Side-chain changes in a minibinder against a cobalamin biosynthesis protein

A proline at the start of a strand marks the middle of this site on a cobalamin biosynthesis protein from uncultured Pelagimonas sp. Leucine, isoleucine and threonine follow it, with a helix and several loops nearby. The target sequence may represent one domain of the protein.

Target: MERHPMKVVGVGYRSGAGMSALKDAVDTAGTGAEAIAVSDHKTDLAAVTDLATTLKIPLITVSQVDLEKQTTLTQSPRQQERFGVGSLAEAVALAAAGPNARLLGPRVISSCGMATAAFAEGHTP

Starting minibinder, 67 residues: MSAEEYFEAYYRVARYNFGISKKEFKELFLEFAKEVGSNLKFKSDKDYVAFYTNLQKFVREVLKKRQ

Folding the sequences together gives this model.
């Protein structure tokens, strides 16, 4: 067994979000993340870096090209109308989890409203 | 985390996402460090994370060009 599925938590956040908001969203979304993923166009990585170091897992940045592929799938008008959300957290999680990734659940929002998180897991075919 | 632990964690990510060997990842790590002028003396976990997130971008671009 050369590989096992990598479980990734993807996060999104508003300007000024602290590590506690990110941690709240992550803890609500699931457990056992082996990496945190964030979009590579985020310029403020302080809080997500603090979370990654606290959890002792790597931080993955996701390119805009890969993110746009995933965002199209998760931001369909039907999903957005029904659930009321665009899902940056889901898109970064899927992109970072590797080939054949799938979501383990919908995104969640931190209690303060400033952070979102979603878990994805990669599959080997 | 120690320097070794950071290397192993980010190698696992690179292996999983790019399928490269540890030898290849180490070669790219050293090439990137030389290119950016790093002395590999990191003062905090934040410095490790910053270095490795930029290394990820470098690895992605190198592998793209090999195709």
């Amino acid at each position: 067994m050369e590989r096992h599925p990598m479980k990734v938590v993807g996060v999104g956040y508003r300007s000024g979000a602290g590590m506690s908001a990110l941690k709240d969203a992550v803890d609500t979304a699931g457990t056992g993340a082996e990496a945190i993923a964030v979009s590579d166009h985020k310029t403020d990585l302080a809080a997500v870096t603090d979370l990654a170091t606290t959890l002792k897992i790597p931080l993955i940045t996701v390119s805009q090209v890969d993110l746009e592929k995933q965002t199209t799938l998760t931001q369909s008008p039907r999903q957005q109308e029904r659930f009321g959300v665009g899902s940056l957290a889901e898109a970064v999680a899927l992109a970072a989890a590797g080939p054949n990734a799938r979501l383990l659940g919908p995104r969640v929002i931190s209690s303060c409203g400033m952070a979102t998180a979603a878990f994805a897991e990669g599959h080997t075919p | 985390m120690s320097a070794e632990e950071y290397f192993e964690a980010y190698y696992r990510v690179a292996r999983y996402n790019f399928g490269i060997s540890k030898k290849e990842f180490k070669e790219l790590f050293l090439e990137f460090a030389k290119e950016v002028g790093s002395n590999l003396k990191f003062k905090s976990d934040k410095d490790y994370v910053a270095f490795y997130t930029n290394l990820q971008k470098f690895v992605r671009e190198v592998l793209k060009k090999r195709q």

The binder's first helix lies across that proline, target Pro58, and reaches target Pro5 and Met6. Its third helix meets the target's strand at Leu59 and Thr61 and the target's helix at Thr49 and Thr53. All structures and binding changes described here are computed predictions rather than observations.

Each trial alters the parent sequence, meaning the best design so far, and its changes are discarded unless stated otherwise. Changed residues always belong to the binder, and the partners they touch to the target.

Trial 1. A9P replaces a first-helix alanine resting on target Pro58, and K57L a third-helix lysine grazing Asp40 and Thr61. The modelled interface deteriorates sharply, and no reliable binding arrangement emerges. Proline lacks the amide hydrogen a helix needs and may distort this one, although its effect is not isolated.

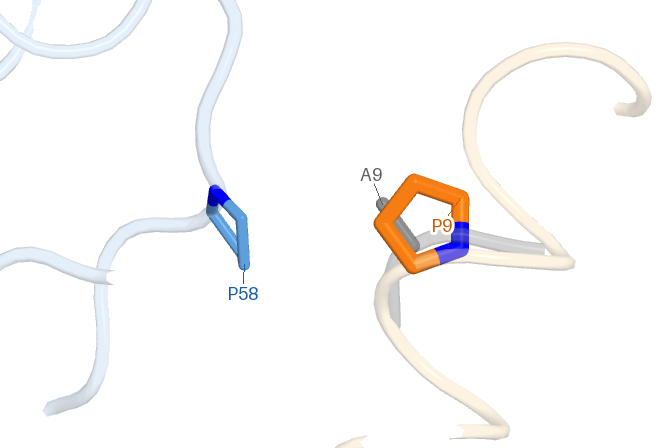
A9P beside target Pro58, overlaid on the earlier pose, with the old side chain gray, the new one orange and target residues blue. Here and below, any dashes link polar atoms that lie close in one sampled model; the text goes by what most predictions agree on, which may be fewer bonds.

Trial 2. Y16F removes the hydroxyl from a first-helix ring lying against target Pro5 and Met6. The variant comes out ahead in the prediction and becomes the parent sequence. Phe16 keeps both partners and adds Gly122, His123 and Thr124, while binder Gln56 loses a hydrogen bond to the target backbone. A wholly nonpolar ring probably settles more easily between the target's two chain ends.

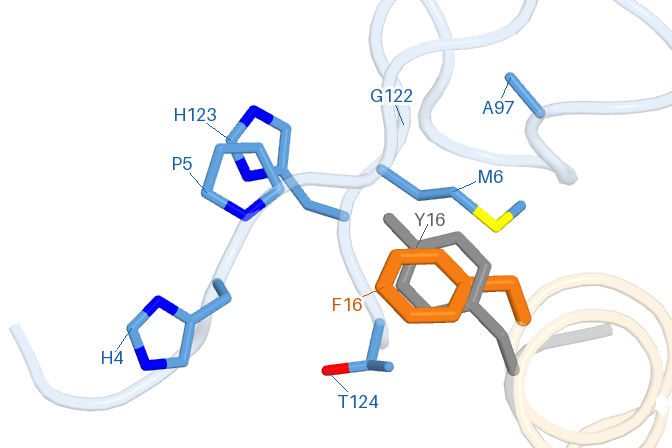
Y16F among target Pro5, Met6, Gly122, His123 and Thr124.

Trial 3. A9R and V13T alter residues on target Pro58, the valine also touching Ile60. T53S shortens a threonine on Leu59 and Thr61, and Q56R replaces a glutamine skimming that strand. The design falls far behind in the prediction and cannot be placed with confidence. Together, the changes probably remove too much nonpolar cover from the strand.

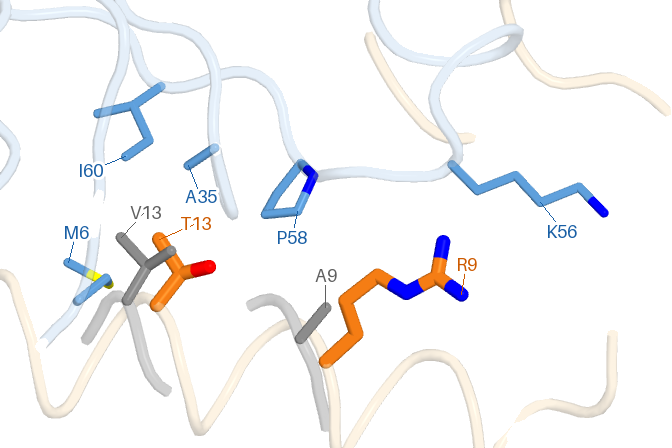
V13T and A9R near target Pro58 and Ile60, overlaid on the earlier pose.

Trial 4. Y10W replaces a tyrosine that covers target Pro58 and hydrogen-bonds to the Leu59 backbone, while K46Q neutralizes a lysine paired with Asp50. The modelled interface deteriorates greatly, leaving the binder's position uncertain. Losing a polar anchor from each contacting helix is a plausible cause.

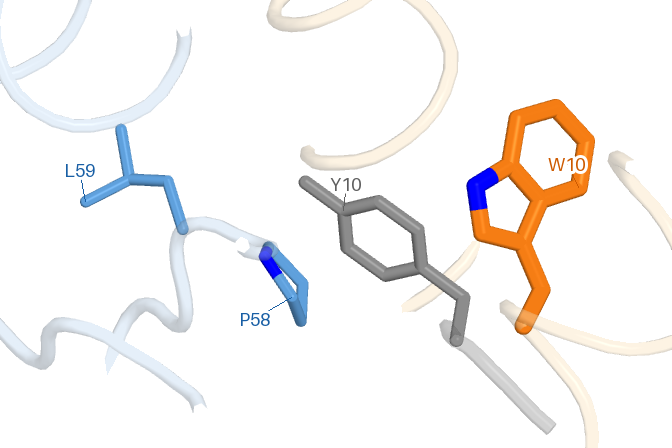
Y10W beside target Pro58 and Leu59, overlaid on the earlier pose.

Trial 5. A9Y enlarges the residue on target Pro58, and N17W replaces an asparagine hydrogen-bonded to the Ala96 backbone. K46H alters the partner of Asp50, and K57N a lysine at the fringe of the site. This combination comes out far behind in the prediction, without a dependable complex. The large rings may crowd the first helix's face just as the salt bridge is given up.

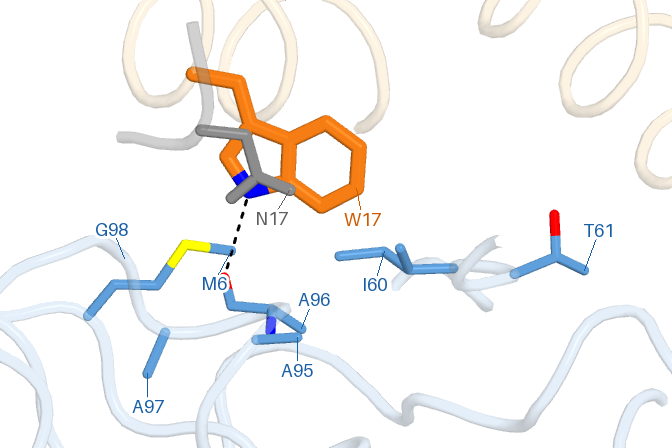
N17W near target Ile60, Ala95, Ala96 and Ala97.

Trial 6. F16Q puts an amide in place of the ring between the target's chain ends, and D45H replaces an aspartate against target Thr53. A severe deterioration of the modelled interface follows, with no trustworthy placement. Glutamine probably cannot reproduce the ring's broad nonpolar contact, though the histidine may contribute.

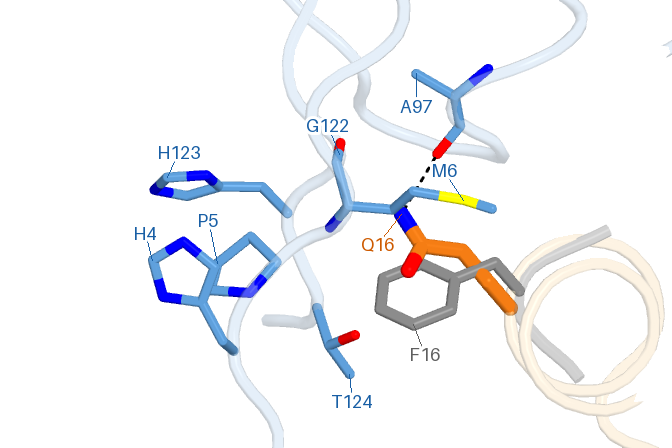
F16Q with target Pro5, Met6 and Gly122 to Thr124.

Trial 7. A9K lengthens the residue on target Pro58. R12S removes a first-helix arginine that pairs with Glu34, lies along Met6 and hydrogen-bonds to the Pro5 backbone. The prediction puts the variant far behind. Lys9 still touches Pro58, but Ser12 holds nothing, and binder Arg15 approaches the like charge of target Arg3. Serine seems too short to replace any of the arginine's interactions.

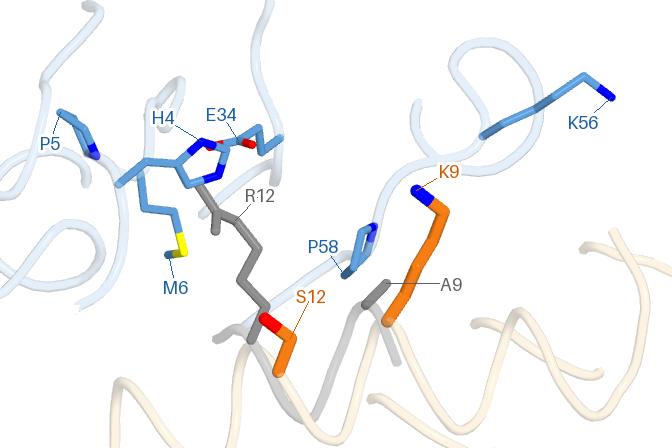
R12S and A9K with target Pro5, Met6, Glu34 and Pro58.

Trial 8. F16R replaces the ring on target Pro5, Met6 and the C-terminal segment, and T53S trims the threonine on Leu59 and Thr61. The modelled interface deteriorates steeply, and the docking becomes unreliable. Partly burying a charge at position 16 is probably costly, although the threonine's lost methyl could also matter.

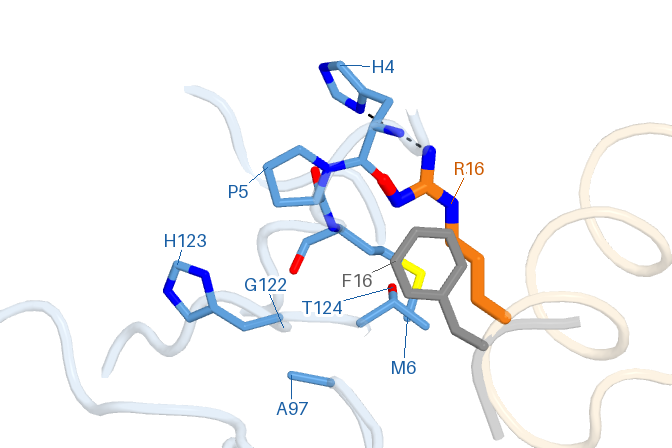
F16R with target Pro5, Met6 and Gly122 to Thr124.

Trial 9. Y6W enlarges a tyrosine just brushing target Thr53, and Y10H alters the one on Pro58 and Leu59. T53Q replaces the threonine on Leu59 and Thr61, and R60N an arginine bonded to the Thr61 backbone. The design comes out about level in the prediction, so the parent sequence stays. Trp6 gains Lys56 and Ile57, but His10 loses the backbone bond, Gln53 keeps only Thr61, and Asn60 has no lasting partner. Gains and losses may cancel.

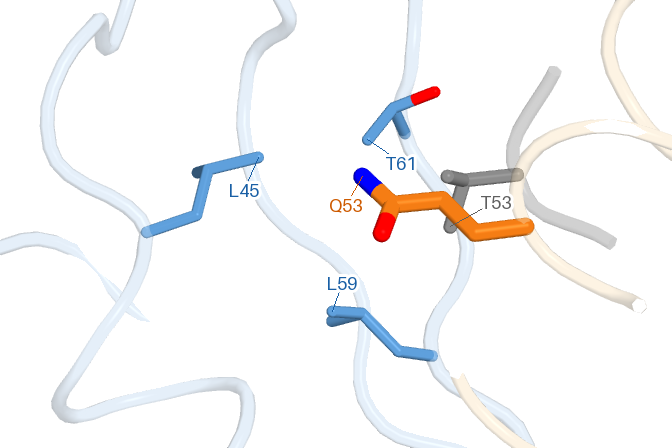
T53Q near target Leu45, Leu59 and Thr61.

Trial 10. In the third helix, V49S replaces a valine against target Thr49 and Leu59, and R60H the arginine bonded to the Thr61 backbone. The variant lands far behind in the prediction, with no credible docking. Since trial 9 loses Arg60 without a net penalty, suspicion falls more on the small, polar serine facing Leu59.

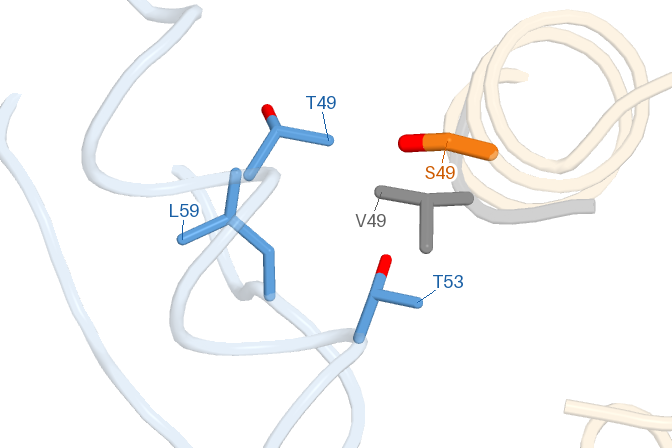
V49S facing target Thr49, Thr53 and Leu59.

Trial 11. R12V and K46H replace the salt-bridge partners of target Glu34 and Asp50. V49L enlarges the valine on Thr49 and Leu59, and Q56F the glutamine skimming the strand. The modelled interface deteriorates heavily, and new contacts cannot be assigned. The added nonpolar bulk apparently fails to make up for the missing charge pairs.

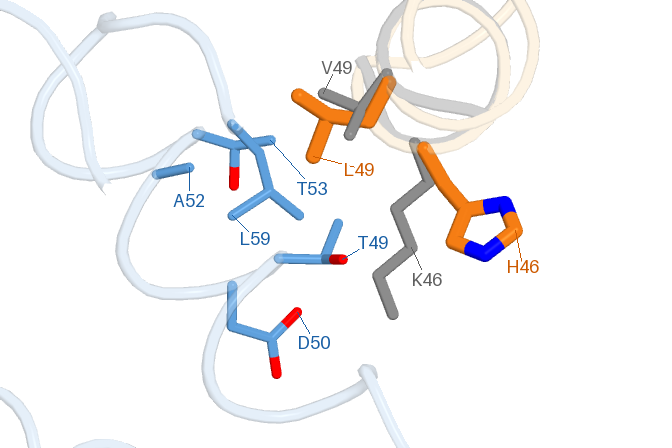
V49L and K46H near target Thr49, Asp50 and Leu59, overlaid on the earlier pose.

Trial 12. A9L enlarges the alanine on target Pro58, while V36I alters a second-helix residue outside the interface. The pair comes out behind in the prediction. Leu9 adds Ile57, but binder Arg12 loses its hold on target Pro5 and Met6, and binder Phe16 loses His123. The first helix may have shifted, and either change could be responsible.

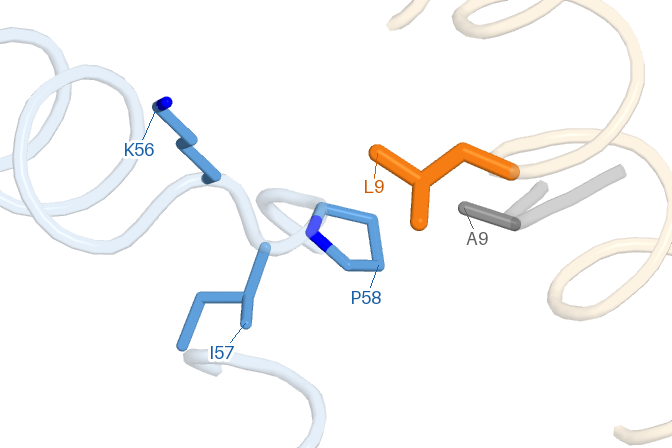
A9L beside target Lys56, Ile57 and Pro58.

Trial 13. V49I extends the valine on target Thr49 and Leu59, and K64R replaces a third-helix lysine with no regular partner. The modelled interface improves, and both changes enter the parent sequence. Ile49 retains only Leu59, and Arg64 makes no stable contact at this stage. Isoleucine may fill the space better, but the contacts do not explain the gain.

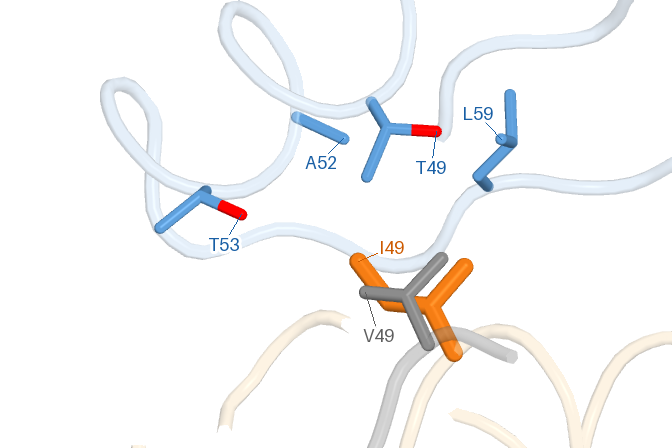
V49I facing target Thr49, Ala52, Thr53 and Leu59.

Trial 14. A9S alters the alanine on target Pro58, and R12L the arginine now engaging Glu2, His4, Pro5, Met6 and Glu34. N17L replaces the asparagine bonded to Ala96, and R64L the unpartnered arginine. In the prediction this variant finishes far behind. Ser9 keeps Pro58, but Leu12 and Leu64 hold nothing, Leu17 only grazes the target, and binder Phe16 loses part of its packing. Leucine's inability to form side-chain hydrogen bonds is a likely cause.

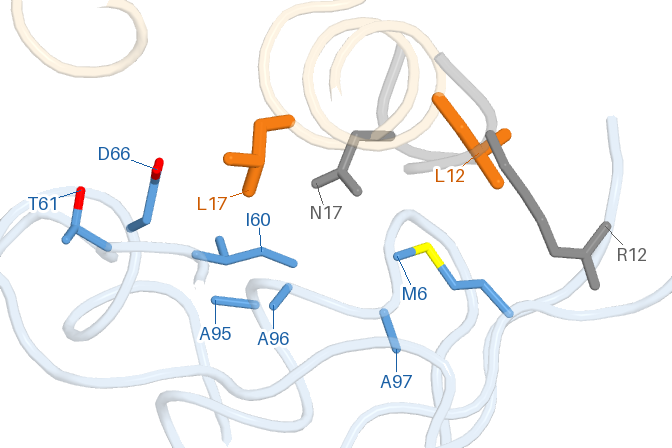
R12L and N17L with target Met6, Ile60, Thr61 and Ala96.

Trial 15. Y6W and A50I enlarge residues of the first and third helices, neither in steady contact with the target. The design comes out ahead in the prediction, and both changes are kept. Trp6 spreads over target Lys56, Ile57 and Pro58, and binder Asp45 pairs with Lys56, while Ile50 stays unengaged. The broader ring is the likelier contributor, its benefit perhaps masked by the other changes in trial 9.

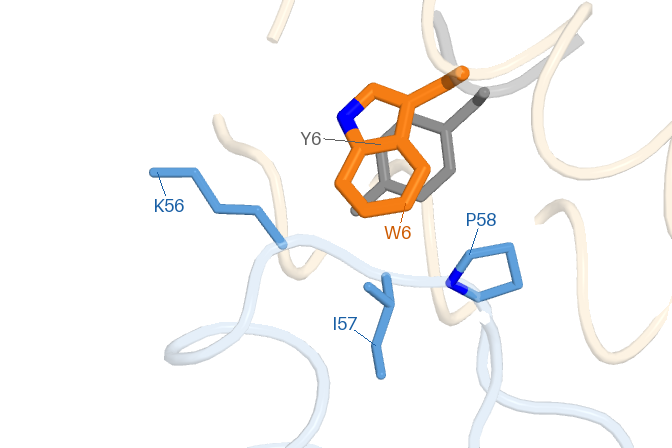
Y6W beside target Lys56, Ile57 and Pro58.

Trial 16. F16E replaces the ring between the target's chain ends, and R60N an arginine now engaging Asp40, Thr61 and Ser63. The modelled interface deteriorates drastically. The binder adopts a different pose, with Glu16 brushing target Arg102 and Asn60 near target Asp27 and Thr28. A carboxylate probably suits the ring's niche poorly, and asparagine cannot replace the salt bridge to Asp40.

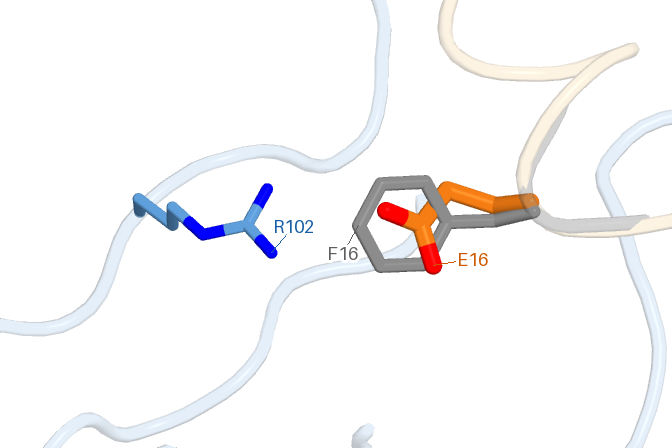
F16E near target Arg102, with the old binder overlaid on the new pose.

Trial 17. D45K reverses the charge paired with target Lys56, and K46P replaces the lysine that lies on Thr49 and pairs with Asp50. The result is far behind in the prediction, with no well-defined complex. Neither salt bridge remains possible, Lys45 may repel Lys56, and proline may disturb the third helix.

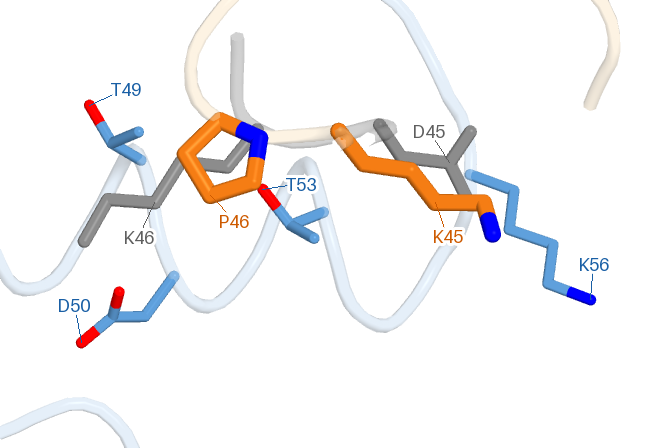
K46P and D45K near target Thr49, Asp50, Thr53 and Lys56.

Trial 18. R12L alone replaces the arginine that touches target Met6, pairs with Glu34 and bonds to the His4 and Pro5 backbone. The modelled interface deteriorates greatly. Leu12 keeps only Met6, and the third helix loses contacts with the target strand. This isolates the importance of Arg12 and suggests that its charged, hydrogen-bonding tip matters most.

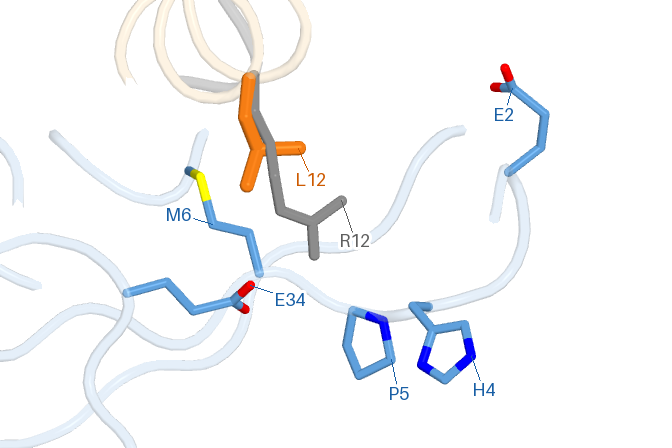
R12L among target Glu2, His4, Pro5, Met6 and Glu34.

Trial 19. A9L enlarges the alanine on target Pro58, and N17Q lengthens the asparagine bonded to Ala96. D47E and L55A alter third-helix residues without target partners. The modelled interface improves, and all four changes are carried forward. Leu9 stays on Pro58, Gln17 keeps the backbone bond while also resting against Ala96, and Glu47 and Ala55 remain unengaged. Glutamine's reach may help, but no single change can be credited, and A9L also appears in trial 12 with the opposite outcome.

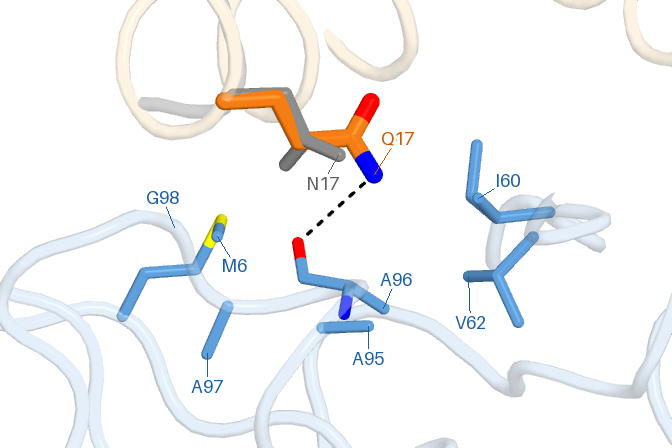
N17Q near target Ile60, Ala95, Ala96 and Ala97.

The best design is that of trial 19, far ahead of the start in the prediction and with a confidently modelled interface. It carries Y6W, A9L, Y16F, N17Q, D47E, V49I, A50I, L55A and K64R.

Final sequence: MSAEEWFELYYRVARFQFGISKKEFKELFLEFAKEVGSNLKFKSDKEYIIFYTNAQKFVREVLRKRQ

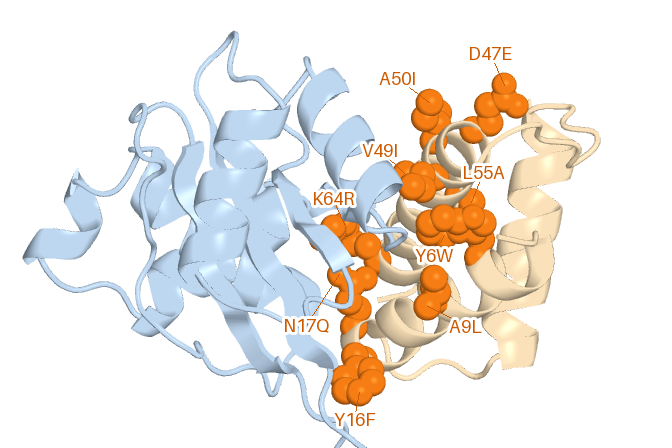
The final complex, with the target pale blue, the binder pale orange and side chains that differ from the start as orange spheres.

Against this target, the predictions favor a largely nonpolar center bordered by polar anchors. On the binder's first helix, Trp6, Leu9, Tyr10 and Val13 cover the region around target Pro58 and Ile60. The clearest preferences are for arginine at position 12, reaching target Glu34 and the backbone near Pro5, and phenylalanine at 16, between the target's chain ends. An amide at 17 appears to suit the backbone of target Ala96.

On the third helix, where the evidence comes only from combined changes, the predictions favor a branched nonpolar residue at 49, with binder Thr53 retained against target Leu59. Complementary charges flank them: binder Asp45, Lys46, Arg60 and Arg64 pair with target Lys56, Asp50, Asp40 and Asp66, respectively. The predictions argue against giving up Arg12 and, less directly, against polar or charged residues at 16, serine at 49, charge reversal at 45 and proline in either contacting helix.